# A two-helix minibinder against ubiquitin-related modifier 1

Let's begin with a methionine. It sits in a helix of our target, ubiquitin-related modifier 1 from Vittaforma corneae, and offers a greasy, flexible side chain amid acidic neighbors. Facing it is a 66-residue minibinder. Every structure and binding change I describe is a computer's prediction, and none is an experimental observation.

Here is the target: MKITFSGADDAFLNSNQIEIEPETVDRECLGTVDRVISYIYRTEPRAHRSFFRPDATLAHGTICLIDEQDIEMKEDKEVGVGVDSHIVLVSTLHGG

And here is the starting binder: MSRYARKLQGRIATLGMLLEIVAGSVRDAIEAGDERALREWTSAYSIIFKLQAKYQRQFREALAAE

This is the structural model for those sequences.
Amino acid sequence: MKITFSGADDAFLNSNQIEIEPETVDRECLGTVDRVISYIYRTEPRAHRSFFRPDATLAHGTICLIDEQDIEMKEDKEVGVGVDSHIVLVSTLHGG
Amino acid sequence: MSRYARKLQGRIATLGMLLEIVAGSVRDAIEAGDERALREWTSAYSIIFKLQAKYQRQFREALAAE
């Protein structure tokens, strides 16, 4: 599973992509976008300022694409993902 | 207007507001001479622009089908 971050500040830009190994996807049960977002919140504190609210949800104005599909336009709120999925998070708002 | 078309309309408007904000960040990066920030915000702008253009086409198609 691949996660790409766009629009992050300088400290995060040195590694704007993470790769989650298949065994981690299975162990952490990363089968939905919500579970993946929660996992990123727990494991990537550097992403908090640009991409998250304090309650571990995506910051207002953050765009989430799954294999180029905007989650906000999907009818099913529980969006499925897998080991081959590519998730893109686009931050549009700085922390200041 | 259909529910789908209304949802597209709302999303297009939201993306338009986000494009204005990111364009400001692009301009700030240019003025600061910050080439890394310029690349990152330009990339974000491109992603949002393409997404909005796709929804604008889908919105026109949805209206034409009514």

That methionine is target Met73, contacted by both binder helices. From there the site runs past target Asp70 and across strands bearing Ile63 and Val90, reaching the Gly7 loop and the tail around His94. A script chooses the binder mutations, and each design is made from, and compared with, the best so far: the incumbent.

## The strands and the Gly7 loop

We start with Leu8Phe + Ile21Leu + Ile48Lys. The original residues rest, respectively, on target Met73, on Leu93, and on Ile63 and Val90. The predicted consequence is that binding worsens. The binder shifts: Phe8 keeps Met73, Leu21 loses its hold, and Lys48 hydrogen-bonds to target Ser6. Putting a charge on a hydrophobic patch is my suspect, though three things change together.

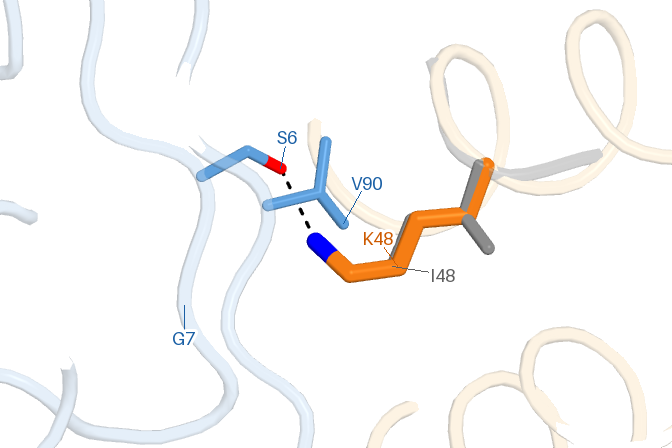
Ile48Lys near target Ser6, Gly7 and Val90, with the old binder laid onto the new pose; the old side chain is gray, the new one orange and target residues blue. These views use one predicted model apiece and draw its polar contacts as dashes; some don't hold up in repeat predictions, and the text doesn't count them.

Next comes Leu8Phe + Glu40Arg. Leu8 lies against target Met73, while Glu40, on helix 2, only grazes target Phe5, Ser6, Gly7 and Asn16. Following these mutations, the binder is expected to bind about as tightly as the incumbent. Phe8 still meets Met73, and Arg40 reaches the target's Ala8 backbone, Asp9 and Asp10. Its salt bridge to Asp10 brings no evident gain, perhaps because water competes for both charges.

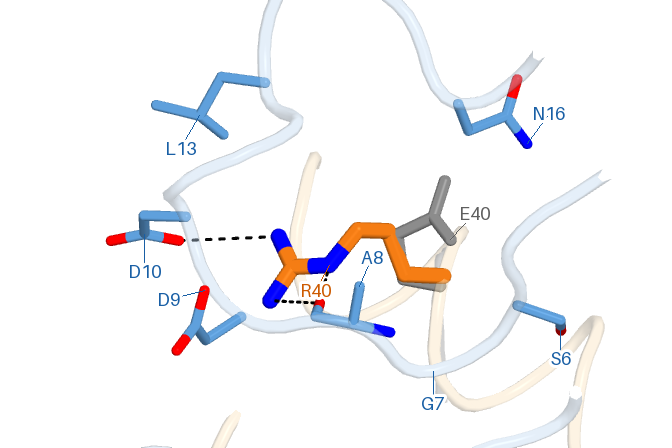
Glu40Arg beside the target loop, including Ala8, Asp9 and Asp10.

Now take Ser25Asp + Ala37Ile + Ala53Gln, at three positions with no lasting target contact. Relative to the incumbent, this combination seems to favor complex formation in the calculation. Asp25 hydrogen-bonds to target His94, Ile37 leans on target Asp9, and Gln53 stays out of contact. Extending the interface toward tail and loop plausibly helps, but we cannot divide the credit. This becomes the incumbent.

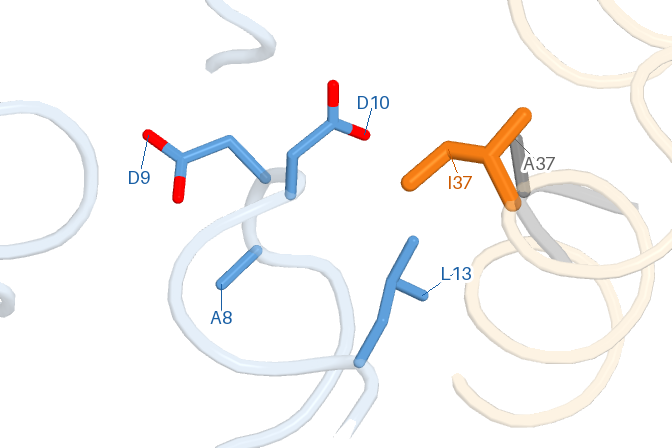
Ala37Ile with target Ala8, Asp9, Asp10 and Leu13.

Ala44Tyr replaces a methyl group on helix 2 that just brushes target Ser6, Gly7 and Val90. Here the prediction is that binding worsens. The ring lies along target Ser6 through Ala8, and the tyrosine hydrogen-bonds to the Ser91 backbone. But the binder moves, pulling its Leu18 off target Ile63. Apparently the ring finds room only at its neighbors' expense.

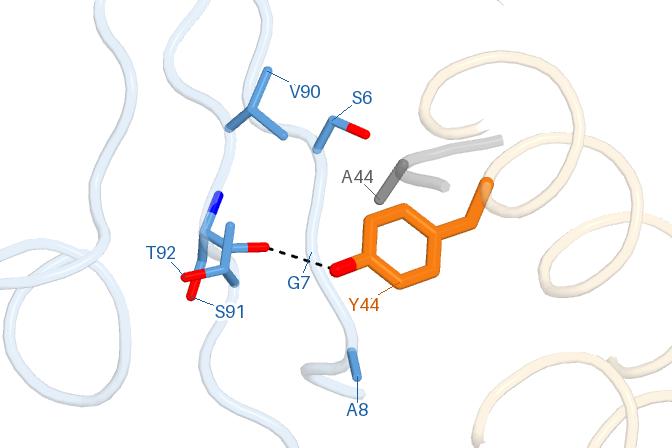
Ala44Tyr among target Ser6, Gly7, Ala8, Val90 and Ser91.

Consider Trp41Lys + Ser43His. Trp41 touches target Gly7 and His94 and hydrogen-bonds to the Ala8 backbone; Ser43 hardly reaches target Ser6. With this pair, the binder is predicted to bind more tightly. Lys41 hydrogen-bonds to the Gly7 backbone and forms a salt bridge with Asp9, while His43 and the backbone of binder Ala44 both hydrogen-bond to Ser6. Polar partners probably suit this acidic loop and the strand before it. We carry both mutations forward.

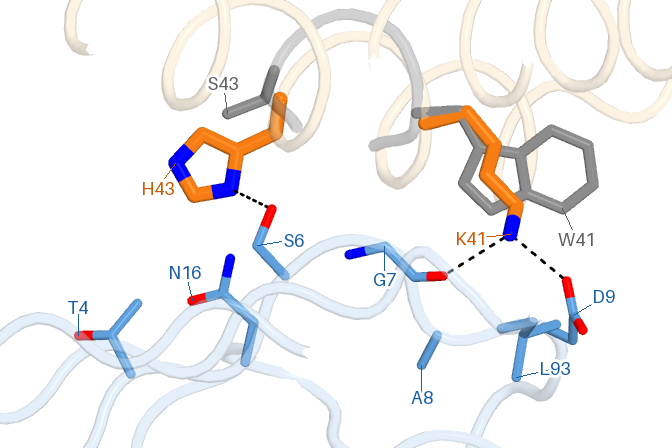
Trp41Lys + Ser43His facing target Ser6, Gly7, Ala8 and Asp9.

## Around Asp70 and Met73

Further along helix 2 we have Tyr55His. The tyrosine hydrogen-bonds to target Asp70 and lies against both it and Met73. The modelled change seems to favor complex formation. His55 keeps Asp70 but releases Met73. On helix 1, Tyr4 now meets Met73, Lys7 regains a hydrogen bond to the target's Glu72 backbone, and Leu15 reaches target Ile63. The smaller ring may let that helix settle closer. This is our new incumbent.

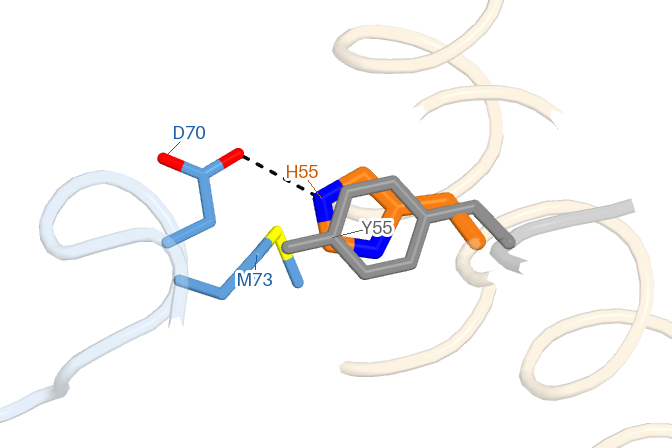
Tyr55His beside target Asp70 and Met73.

Next door, Lys54Met removes a lysine that hydrogen-bonds to the backbone of target Glu68. The computed result is that binding roughly holds. Methionine only skims Glu68, suggesting that this hydrogen bond at the rim contributes little. The incumbent stays.

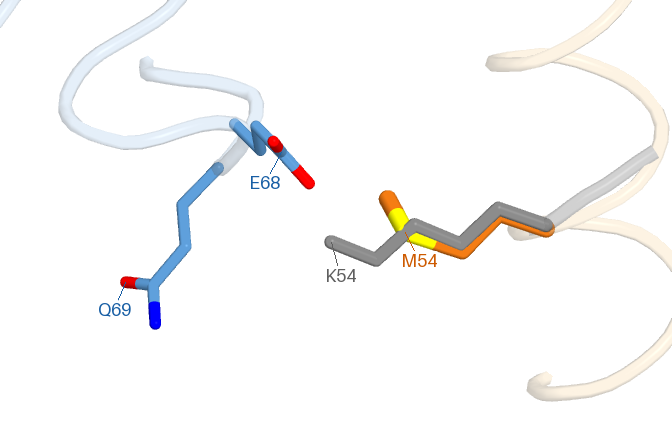
Lys54Met near target Glu68 and Gln69.

Now Lys7Met + Ile21Phe + His55Phe. Lys7 bonds to the target's Glu72 backbone and rests on Met73, Ile21 grazes target Thr92 and His94, and His55 bonds to target Asp70. Following these mutations, the binder is predicted to bind far less tightly. No trustworthy placement emerges, so I have no new contacts to describe. Removing two hydrogen-bonding side chains from this acidic region could be responsible, but Phe21 cannot be excluded.

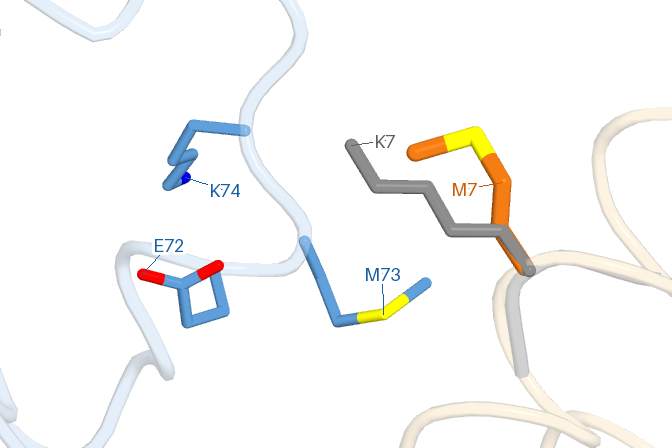
Lys7Met near target Glu72, Met73 and Lys74, with the variant laid onto the earlier design's pose.

Lys7Arg changes that same lysine alone, again starting from contacts with target Glu72 and Met73. In the prediction, it seems to leave complex formation about unaffected. Arginine reproduces both contacts, presumably because it too offers a long hydrocarbon stem with a hydrogen-bond donor at the tip. We keep lysine.

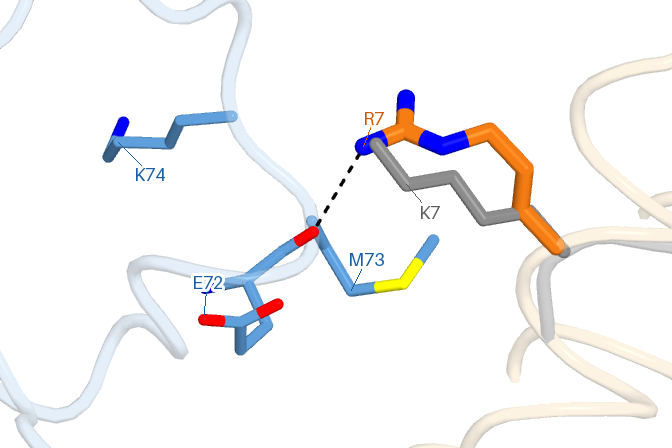
Lys7Arg with target Glu72, Met73 and Lys74.

## Along helix 2

We return to the loop with Glu40Ser. In the incumbent, Glu40 rests on target Gly7 and hydrogen-bonds to its backbone and to Asn16. The predicted consequence is that binding holds, more or less. Serine bonds to the target's Ala8 backbone instead. The loop seems to offer alternative partners for different side chains here, and Glu40 remains.

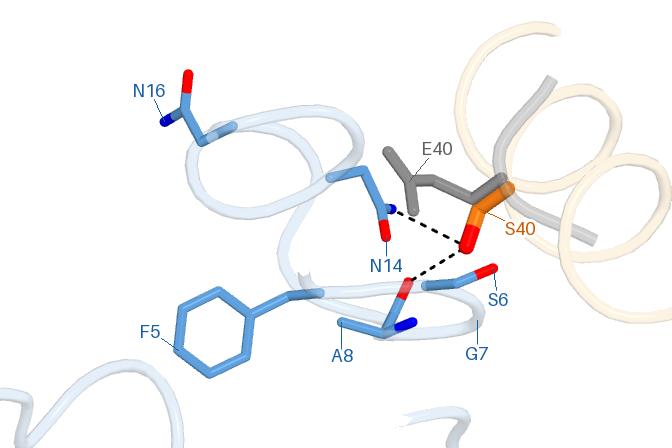
Glu40Ser near target Gly7, Ala8 and Asn16.

Then there is Ala44Gln, where the alanine's backbone hydrogen-bonds to target Ser6. After this mutation, the binder is expected to bind less tightly. Gln44 reaches target Val90 and the Ser91 backbone, but binder Ile37 leaves Asp9, and Glu40 and Lys41 lose their bonds to Asn16 and Gly7. As with tyrosine, I infer that added bulk disturbs the surrounding fit.

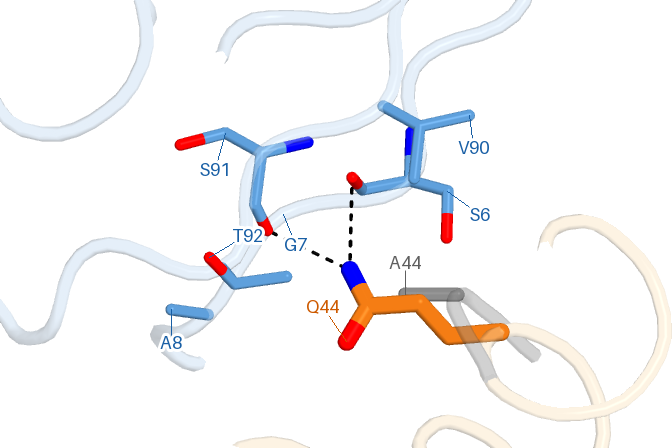
Ala44Gln among target Ser6, Gly7, Val90 and Ser91.

Leu15Tyr + Arg36Met + Glu40Thr involves both helices. Leu15 touches target Ile63; Arg36 bonds to the target's Asp9 backbone and lies on Asp10 and Ala11; Glu40 holds target Gly7 and Asn16. Relative to the incumbent, modelled complex formation seems little affected. Tyr15 keeps Ile63 and hydrogen-bonds to target Asp70, while His55 loses its bond there. Met36 and Thr40 both meet target Leu13, and Lys41 loses its salt bridge. Gains and losses may simply cancel, and the incumbent stands.

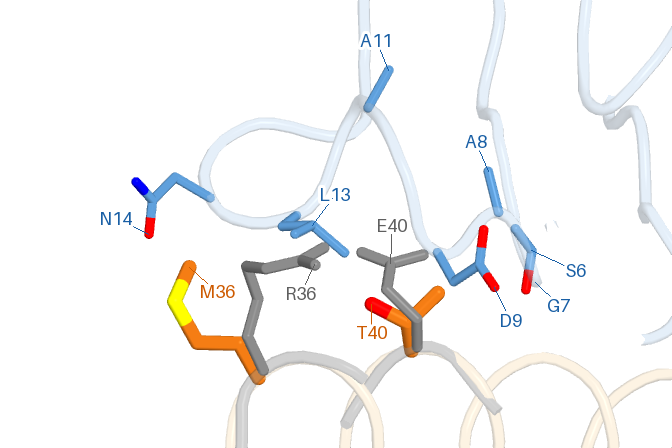
Glu40Thr + Arg36Met near target Gly7, Ala8, Asp9, Leu13 and Asn14.

With Ile47Val + Leu51Phe we reach the middle of the site, where Ile47 sits on target Val90 and Leu51 on target Leu65 and Asp70. The calculation says that binding worsens. Val47 retains Val90, while Phe51 keeps Leu65 but trades Asp70 for Glu68 and Gln69. Even a new salt bridge from binder Lys50 to Glu68 does not compensate. Either the shorter valine or the broader ring may fit less snugly.

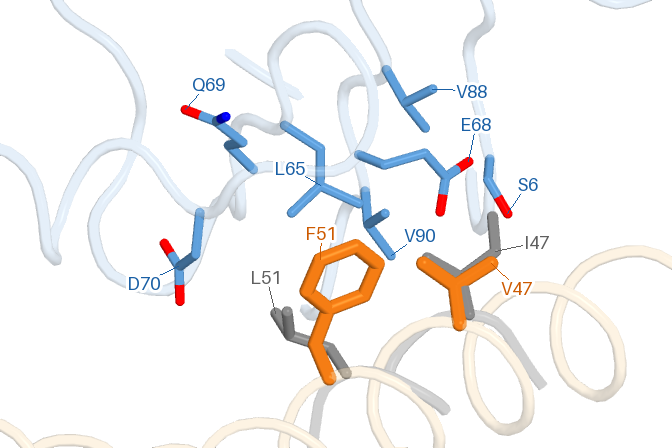
Leu51Phe + Ile47Val facing target Leu65, Glu68, Gln69, Asp70 and Val90.

Next is Tyr4Ile + Glu40Leu + Lys41Asn. Tyr4 covers target Met73, Glu40 bonds to target Gly7 and Asn16, and Lys41 engages Gly7 and Asp9. So mutated, the binder is predicted to bind much less tightly. Ile4 has no lasting contact, Leu40 touches target Leu13, and Asn41 touches target Ala8. Since position 40 tolerates other replacements, I suspect the lost tyrosine and lysine, or the combined loss of polar bonds to the loop.

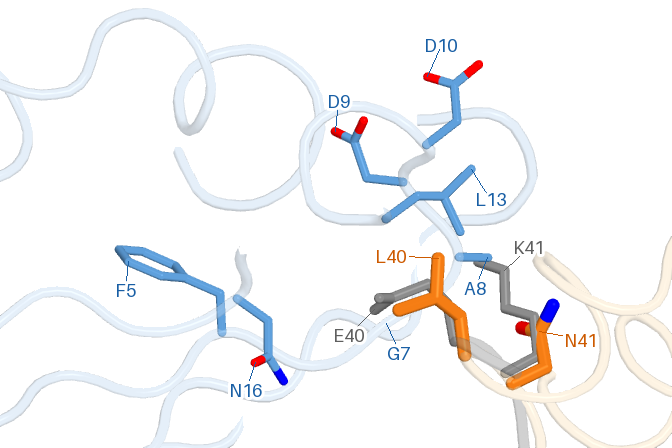
Glu40Leu + Lys41Asn beside target Gly7, Ala8, Asp9, Leu13 and Asn16.

Lys7Gln + Ala44Ile alters the lysine at target Glu72 and Met73 and the alanine at target Ser6. The computed effect seems to strongly disfavor complex formation. Gln7 keeps only Met73, Ile44 presses on Ser6, and the binder shifts, losing its hydrogen bonds from Asp25 to target His94 and from Lys41 to Gly7. Crowding at position 44 would fit the earlier designs, though the lost Glu72 bond may contribute.

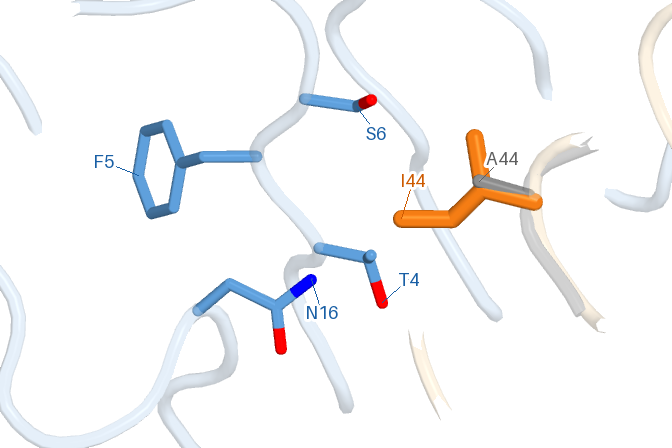
Ala44Ile near target Thr4, Phe5, Ser6 and Asn16, with the old binder laid onto the new pose.

## From the tail across to Glu68

At the target's tail, we try Ile21Tyr + Asp25Thr. Ile21 lightly touches target Thr92 and His94, and Asp25 hydrogen-bonds to His94. The prediction is that binding approximately holds. Thr25 lets go, while Tyr21 settles on Thr92 and Leu93, and binder Leu18 also reaches Leu93. Extra packing may offset the missing hydrogen bond. The incumbent is unchanged.

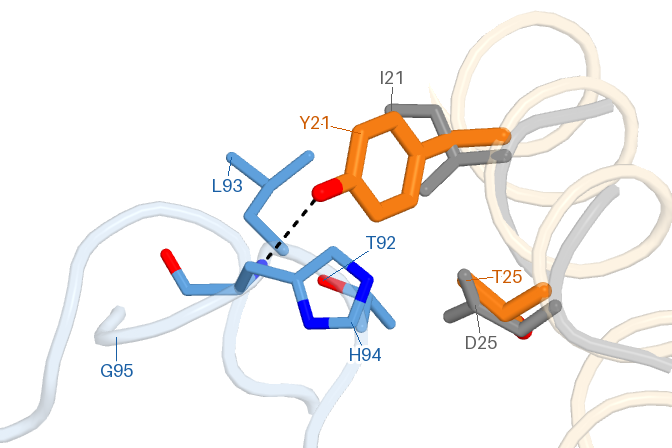
Ile21Tyr + Asp25Thr along target Thr92, Leu93, His94 and Gly95.

Ala44Phe revisits the alanine whose backbone bonds to target Ser6. Following this mutation, the binder is expected to bind far less tightly. The prediction cannot place it reliably on the target. A rigid ring probably has too little room, and unlike tyrosine or glutamine, this side chain cannot hydrogen-bond to target Ser91 in partial compensation.

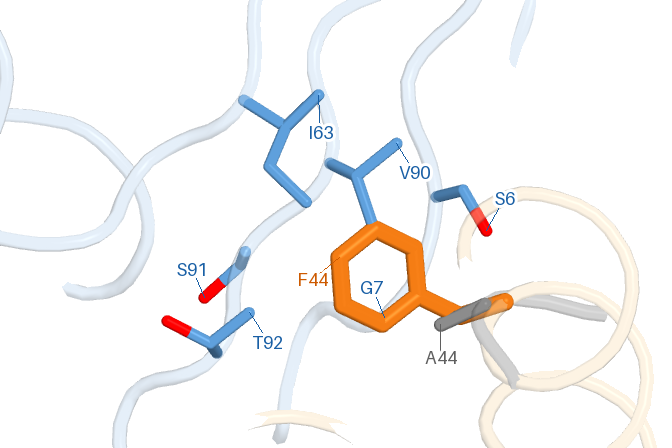
Ala44Phe among target Ser6, Gly7, Val90 and Ser91, with the variant laid onto the earlier design's pose.

Lys54Thr again replaces the lysine bonded to the target's Glu68 backbone. Relative to the incumbent, it seems to leave predicted complex formation essentially unaffected. Threonine makes no sustained contact, which, together with the methionine result, suggests that this bond is dispensable.

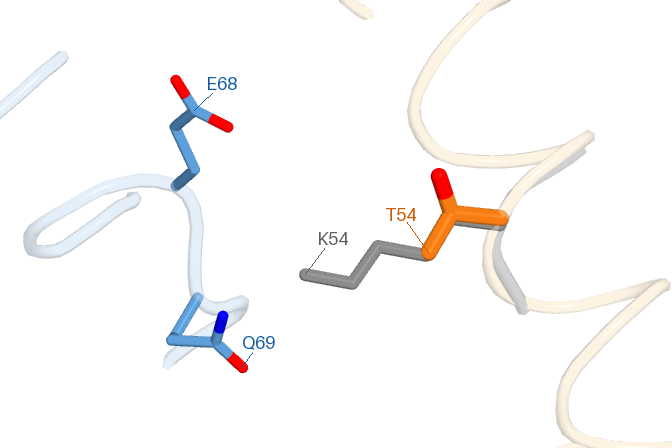
Lys54Thr near target Glu68 and Gln69.

## The whole interface

The best design overall carries Ser25Asp + Ala37Ile + Trp41Lys + Ser43His + Ala53Gln + Tyr55His. It is predicted to bind far better than the starting design, with a confidently modelled interface.

Here is its sequence: MSRYARKLQGRIATLGMLLEIVAGDVRDAIEAGDERILREKTHAYSIIFKLQQKHQRQFREALAAE

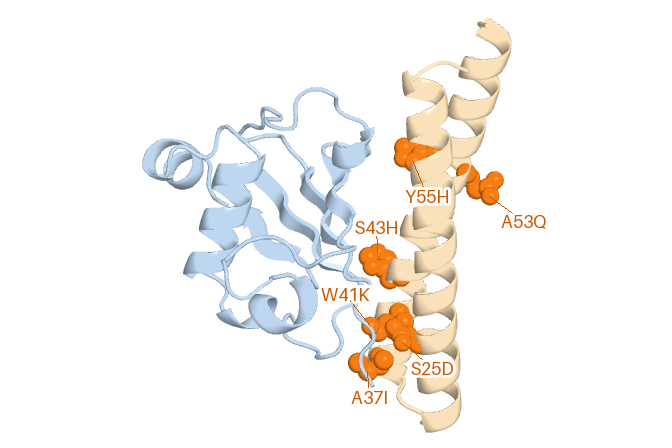
The whole final complex, with the target pale blue, the binder pale orange and side chains that differ from the start shown as orange spheres.

So what does this target want? In the middle, the predictions favor aliphatic side chains at binder positions 18, 47, 48 and 51, covering target Ile63, Leu65, Val90 and Thr92. Around target Met73, they favor packing from binder Tyr4, Leu8 and Arg11, with lysine or arginine at position 7 to reach the Glu72 backbone. Target Asp70 pairs with binder Arg11 and with position 55, where histidine is preferred to tyrosine.

At target Ser6 and the acidic loop, the predictions favor binder Lys41 and His43 together, with Ile37 alongside. Toward the tail, binder Asp25 with Ile21 does about as well as Thr25 with Tyr21. Binder positions 40 and 54 allow some freedom.

The predictions argue for caution about a charge at binder position 48, about pairing Val47 with Phe51, and about stripping several polar contacts at once, although those lessons come from combined mutations. Most clearly, they favor keeping binder position 44 small: every larger residue tried there comes with weaker predicted binding, even when it makes new contacts of its own.